Q: The target is nuclear receptor 2C2-associated protein from Neoptera: MTCLLKEQKFECRVSSVLNKNVKSYGKQFMFDDDGETCWNSDSGSPQWVLISFPQEVDLSSIEIQFQGGFAGQKSHVEAGADSKSLEKVQDIYPEDINTTQLFKLNSVIKAKVFKIVFESSTDFFGRIIIYKLSLIS

The starting minibinder is: MPLFSPRQYDQLKYVLEEAGDEGAEALEALEEAQEEAEENGGSDEDFEALVALLEEAAEKSSDQVRRQLRSLLEQARERWAAR

Predicted complex (target, then binder):
């Protein structure tokens, strides 16, 4: 089991940040191993996180820790060679809980770019809060 | 020690503001108690009194707001117990 985001360089983009306050709620807070910092999206659906690697990697599973009350509901994973050629590879259905959840992919996906799309949220206004995101090979 | 971490405090305010009238008393209490605890430290009595108001606001609120508040309070109790 390898944590790709700790072992390799990557770029991250997110759909939105609450009030555009990247210093308090930005994407970096999903990767700092600090349970008191988190990415907060703005209102609206869908919300998403996109991860790009400089080379193809093998993805086996995804770990996400949401804030309960602001978790993804119907969601899916996309993968491809770049952000303009992504294809859906699997639906996932997060639970509305505070603890880290593991989403095992049906098969290992080899790609450079992965996108997790939260089509809806347990929050009525579509907001997503994530403390930790891990991509596991 | 403050009653809530800065992150917890912001998230509680966020949810209470959306609760509208049902959350107004709890929001005022939260702001006052957190400011006092930041300056002088909070007691177990201060924490439990504020949590009781937050639980009361949760019970009067929509199902969503209630779940959000209770999820936040679960984490808050864990932090307070571990201090």
């Amino acid at each position: 089991m390898t944590c790709l985001l700790k072992e390799q360089k990557f770029e991250c983009r997110v759909s939105s940040v609450l009030n555009k306050n990247v210093k308090s709620y930005g994407k970096q807070f999903m990767f700092d191993d600090d349970g008191e910092t988190c990415w907060n999206s703005d209102s609206g659906s869908p919300q998403w996180v996109l991860i790009s690697f400089p080379q193809e990697v093998d993805l086996s599973s995804i770990e996400i820790q949401f804030q309960g009350g602001f978790a993804g509901q119907k969601s899916h994973v996309e993968a491809g060679a770049d952000s303009k050629s992504l294809e859906k590879v699997q639906d996932i259905y997060p639970e509305d809980i505070n603890t880290t959840q593991l989403f095992k992919l049906n098969s290992v996906i080899k790609a450079k770019v992965f996108k997790i799309v939260f089509e809806s949220s347990t929050d009525f206004f579509g907001r997503i809060i994530i403390y930790k995101l891990s991509l596991i090979s | 020690m403050p009653l809530f971490s800065p992150r917890q405090y912001d998230q509680l305010k966020y949810v209470l503001e959306e609760a509208g009238d049902e959350g107004a008393e709890a929001l005022e209490a939260l702001e006052e108690a957190q400011e006092e605890a930041e300056e002088n430290g909070g007691s177990d009595e201060d924490f439990e009194a504020l949590v009781a108001l937050l639980e009361e606001a949760a019970e009067k609120s929509s199902d969503q707001v209630r779940r959000q508040l209770r999820s936040l309070l679960e984490q808050a109790r864990e932090r307070w117990a571990a201090r």

A: Every structure and every effect on binding here is a computed prediction, not a measurement.

Q: The first round mutates the binder with R7H+L72P. In helix 1, R7 forms a salt bridge with target E36 and a hydrogen bond to Y131; in helix 4, L72 rests on target Q67. What happens?

A: Predicted affinity falls steeply, and the model cannot place the binder with confidence. Histidine is shorter than arginine and mostly uncharged, while proline tends to break helices, so either mutation could be responsible.

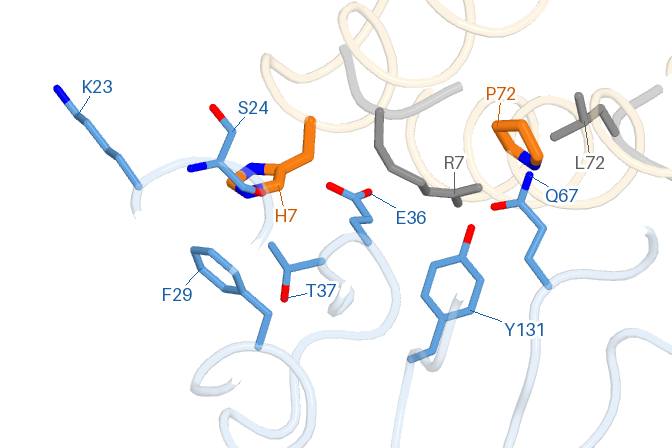
R7H+L72P near target E36, Q67 and Y131, with old side chains gray, new ones orange and target residues blue. Here and below, any dashes link polar atoms that lie close in one sampled model; the text counts only contacts that most of the models share.

Q: What about Q68H? Binder Q68, in helix 4, lies against target G69 and F70 and hydrogen-bonds to D123 and the G69 backbone.

A: The design is far less likely to bind, by the model, and has no reliable pose. A rigid ring probably cannot reproduce the hydrogen bonds of glutamine's flexible amide.

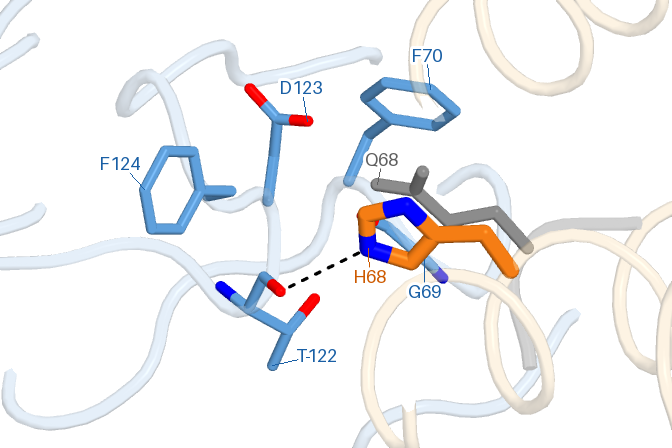
Q68H beside target G69, F70 and D123.

Q: Next is Y14F+L72K. In helix 1, Y14 touches target L18 and F70 and hydrogen-bonds to R127; L72 meets target Q67.

A: Predicted affinity drops sharply, with no dependable pose. Phenylalanine lacks the hydroxyl, and lysine puts a charge in place of a hydrophobic side chain, but their effects cannot be separated here.

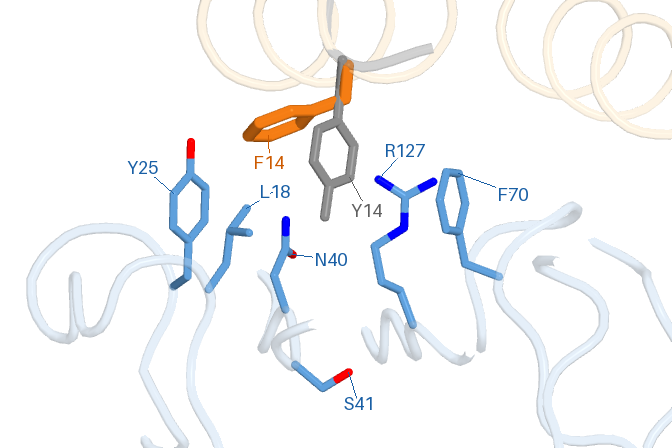
Y14F overlaid on the parent's pose, near target L18, F70 and R127.

Q: How does Q11M fare? Binder Q11, in helix 1, hydrogen-bonds to target Y131.

A: Predicted affinity rises, and this becomes the parent sequence. M11 gives up that bond and settles against target Q67 and I129, suggesting that a flexible nonpolar chain suits the patch. Binder R7 also shifts from target E36 to S24.

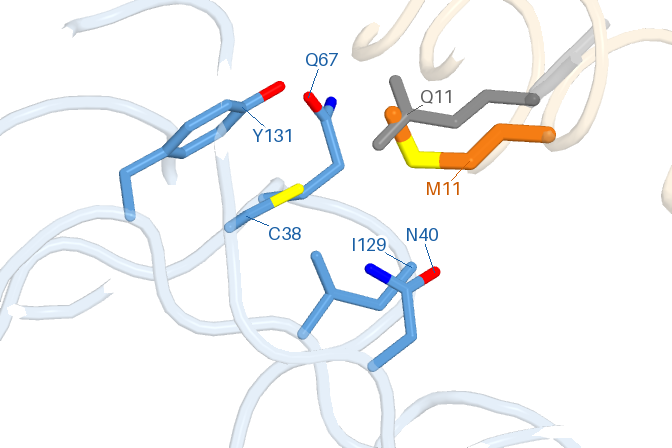
Q11M among target Q67, I129 and Y131.

Q: And Q64L+R79A, both in helix 4? Q64 leans on target F124, and R79 makes a salt bridge with target E36.

A: By the model, binding is much less likely, and the pose is uncertain. Alanine cannot keep the salt bridge, which is a plausible cost, though leucine may also fit poorly at 64.

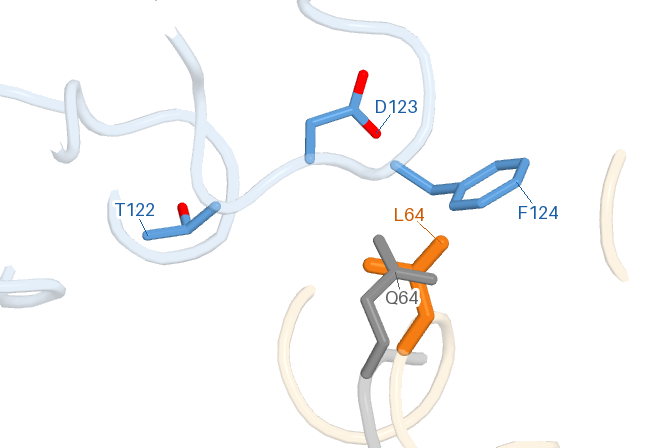
Q64L near target D123 and F124.

Q: What comes of M11R+R67V? M11 sits against target Q67 and I129, while binder R67, in helix 4, only grazes target D96.

A: There is a large fall in predicted affinity, and no trustworthy pose emerges. Valine removes a positive charge near D96 and is poor at forming helices, but this pair does not show which mutation matters.

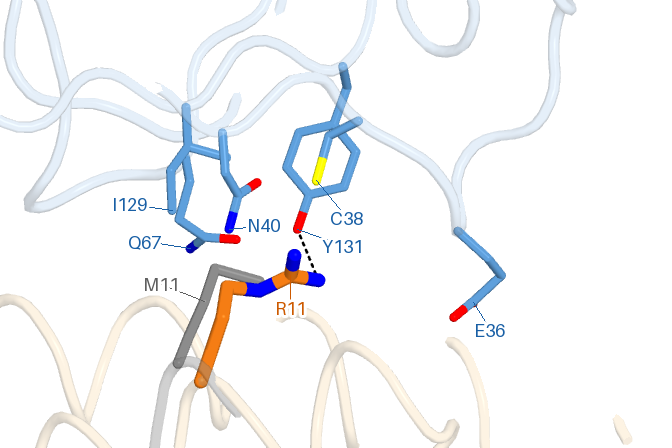
M11R near target Q67, I129 and Y131.

Q: Then comes Y14E+V15A. Y14 now contacts target F70 and R127 and hydrogen-bonds to D123; its neighbor V15 also touches F70.

A: The model rates this far less likely to bind and finds no convincing placement. Both mutations take nonpolar surface away from F70, and glutamate may also be repelled by D123.

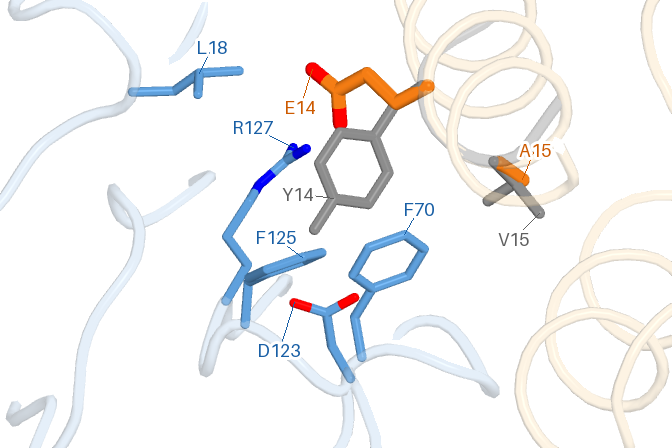
Y14E+V15A overlaid on the parent's pose, near target F70, D123 and R127.

Q: What does S71V do? Binder S71, in helix 4, nestles against target G68, and its backbone hydrogen-bonds to target Q67 and N98.

A: Predicted affinity plunges, leaving the pose unresolved. The helix comes very close to the target here, so a branched side chain probably has too little room.

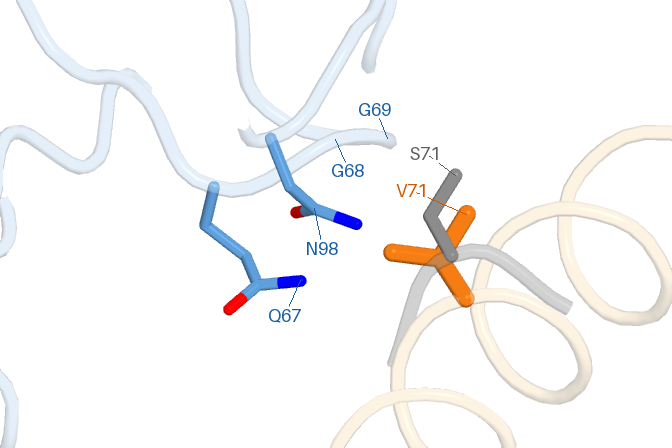
S71V beside target Q67, G68 and N98.

Q: And R67L alone? Binder R67 has just that glancing contact with target D96.

A: The design is much less likely to bind, by the model. L67 makes no lasting contact with the target. Losing attraction to D96 would fit both this and the earlier R67V, but so faint a contact does not explain the size of the effect.

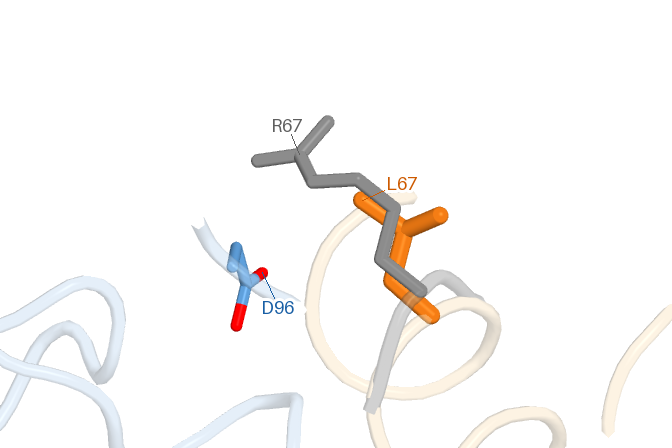
R67L near target D96.

Q: The next round is M11N+Y14E. M11 covers target Q67 and I129, and Y14 meets target F70, D123 and R127.

A: Predicted affinity falls a long way. N11 hydrogen-bonds to target N40 and E14 forms a salt bridge with R127, but the packing at both positions is gone, and binder E18 leaves target F125. The new polar contacts apparently cannot make up for that.

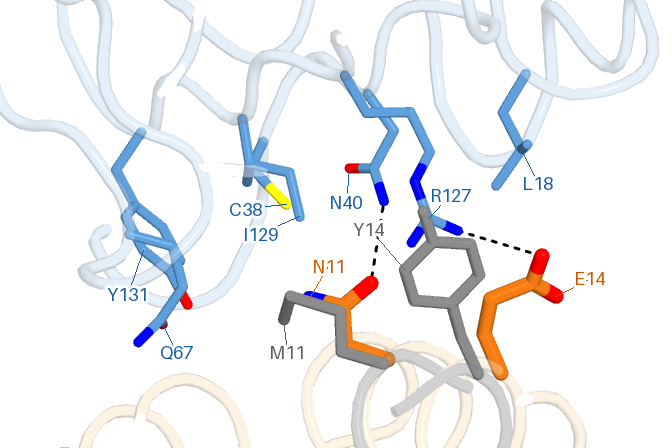
M11N+Y14E near target N40, I129 and R127.

Q: How about D10V+M11L? Binder D10, in helix 1, hydrogen-bonds to target Y25, and M11 lies on Q67 and I129.

A: This is less likely to bind, by the model. V10 only brushes Y25, L11 keeps Q67 but loses I129, and binder R7 moves from target S24 toward E36. The missing Y25 bond may matter, though neither mutation is isolated.

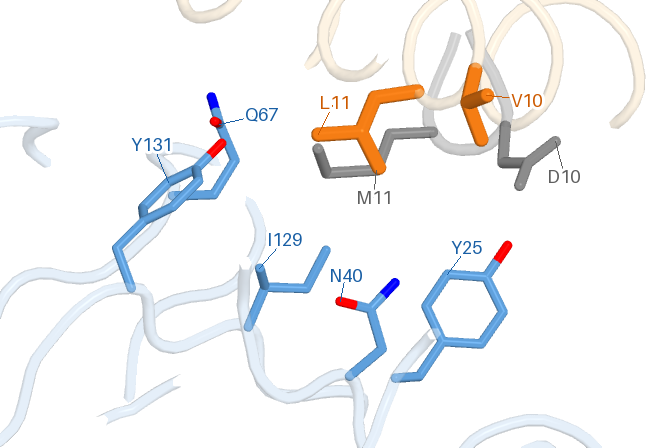
D10V+M11L near target Y25, Q67 and I129.

Q: What follows from S5T? Binder S5, in the loop before helix 1, touches target E36.

A: Predicted affinity falls. T5 still touches E36, while binder M11 loses its contact with target Q67. The added methyl might nudge helix 1, but the local contacts offer no clear explanation.

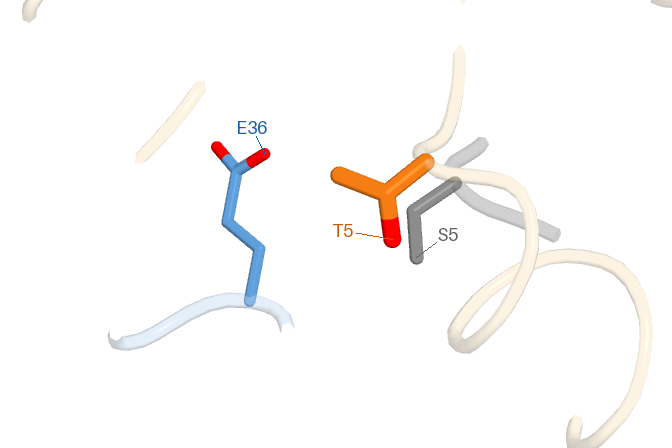
S5T beside target E36.

Q: And R79E? Binder R79 rests against target E36 in a salt bridge.

A: By the model, binding becomes less likely. E79 stays next to E36, so attraction presumably turns to repulsion. Binder R7 also moves from target S24 to Y131 and the E36 backbone.

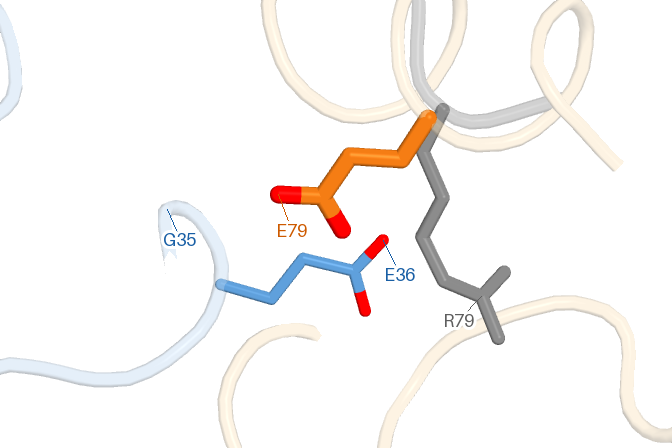
R79E near target G35 and E36.

Q: Now L72I+Q75R, both in helix 4. L72 contacts target Q67, and Q75 contacts target N98.

A: Predicted affinity rises, making this the parent sequence, with M11 retained. R75 keeps the N98 contact, lies against target Y131, and hydrogen-bonds to both Y131 and the G35 backbone. I72 only skims Q67 and F70. Arginine's reach looks the likelier cause, although the two mutations come together.

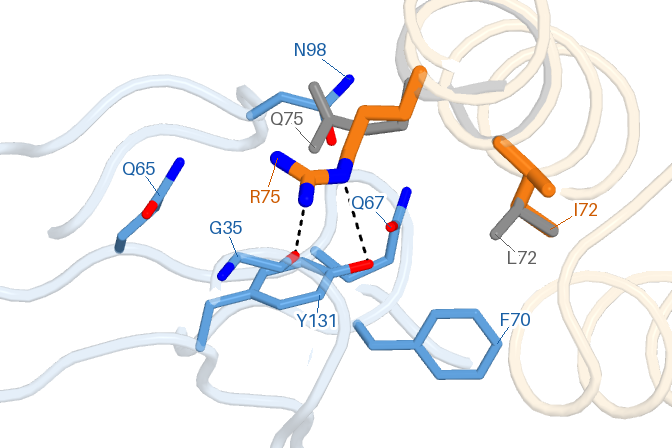
L72I+Q75R among target G35, Q67, N98 and Y131.

Q: What about Y14F+E74S? Y14 lies on target F70 and R127 and hydrogen-bonds to D123; binder E74, in helix 4, hydrogen-bonds to target N98.

A: Predicted affinity holds about level, so the parent stays. F14 keeps F70 and R127, S74 hardly reaches N98, and binder E18 gains a salt bridge with R127. Neither lost hydrogen bond seems essential. That casts suspicion on L72K in the earlier Y14F pair, though the parent differed.

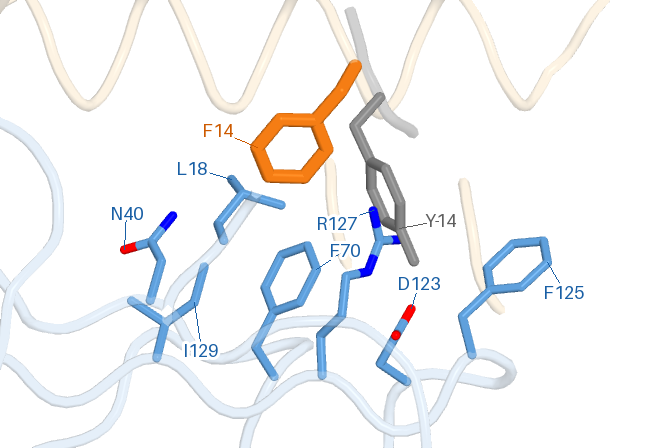
Y14F near target F70, D123 and R127.

Q: How does M11R fare alone? M11 now touches target Q67, F70 and I129.

A: It is about as likely to bind, by the model, and is not carried forward. R11 touches the same residues and adds hydrogen bonds to Q67 and Y131. Its long stem probably stands in for methionine. The earlier result with M11R may therefore reflect R67V or the different parent.

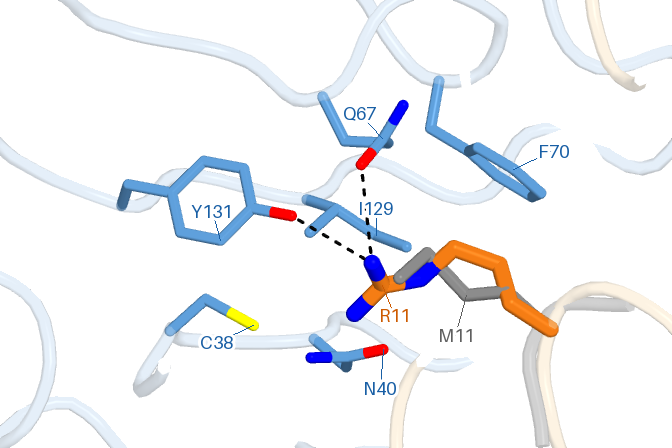
M11R among target Q67, F70, I129 and Y131.

Q: And M11L+Y14K? M11 meets target Q67, F70 and I129, while Y14 meets F70, D123 and R127.

A: Predicted affinity is essentially unchanged, and the parent is kept. L11 preserves methionine's contacts. K14 loses the ring's packing and sits near the like-charged R127, but binder E18 pairs with R127 and no longer crowds D123, which may compensate. A ring at 14 is apparently dispensable in this setting.

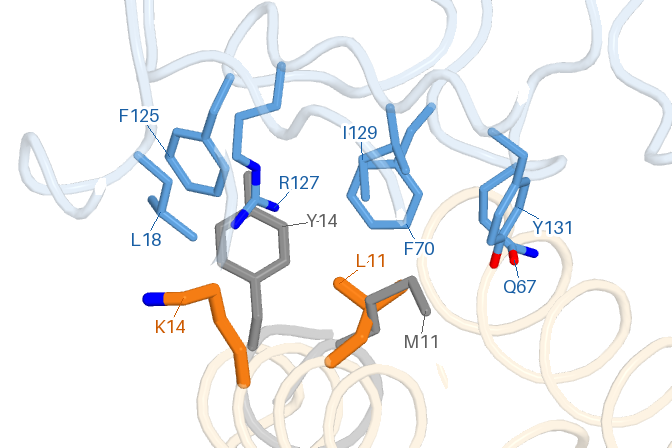
M11L+Y14K near target F70, R127 and I129.

Q: What happens with I72Q+R79L? I72 lightly touches target Q67 and F70, and R79 has its salt bridge with target E36.

A: The design is less likely to bind, by the model. Q72 touches just as lightly, L79 meets E36 without a charge, and binder R75 loses its N98 contact and its hydrogen bond to Y131. The lost salt bridge fits the other results at 79, though Q72 may contribute.

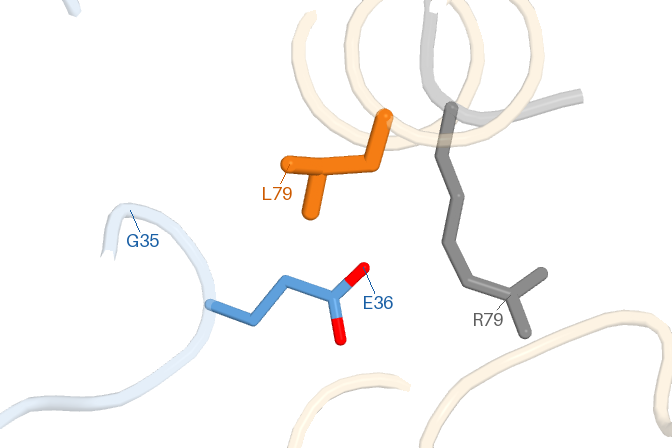
R79L near target G35 and E36.

Q: Which design comes out best overall?

A: The one carrying Q11M+L72I+Q75R. By the model it is far more likely to bind than the starting design, and its interface is confidently predicted: MPLFSPRQYDMLKYVLEEAGDEGAEALEALEEAQEEAEENGGSDEDFEALVALLEEAAEKSSDQVRRQLRSILERARERWAAR

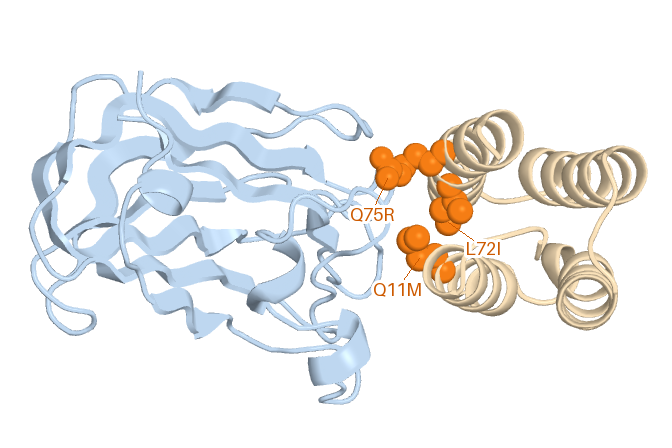
The final complex, with the target pale blue, the binder pale orange and side chains that differ from the start as orange spheres.

Q: So what does this target want from a binder?

A: The predictions favor helices 1 and 4 together covering the target's surface around Q67 and F70, with polar contacts at the edges.

On helix 1, position 11 suits a side chain with enough nonpolar length to reach target I129. Methionine does this, and arginine or leucine can serve once I72 and R75 are present. Binder Y14 and V15 cover F70. Position 14 accepts phenylalanine or lysine in the pairs tried, whereas both designs with glutamate there lose much predicted affinity. The predictions also favor keeping S5, and more tentatively R7 and D10, which meet the target around S24 and Y25.

On helix 4, they favor glutamine at 68 for target G69 and D123, a small serine at 71 against G68, and arginine at 75 to reach G35 and Y131. Arginine also looks preferable at 79, opposite E36, and at 67, despite its faint contact with D96. Leucine or isoleucine at 72 and glutamine at 64 are favored on evidence from paired mutations only.

The predictions argue against a ring at 68, branching at 71, nonpolar replacements at 67, and removing or reversing the charge at 79. Proline or lysine at 72 is suspect too, as is trading away packing at both 11 and 14 for new polar contacts.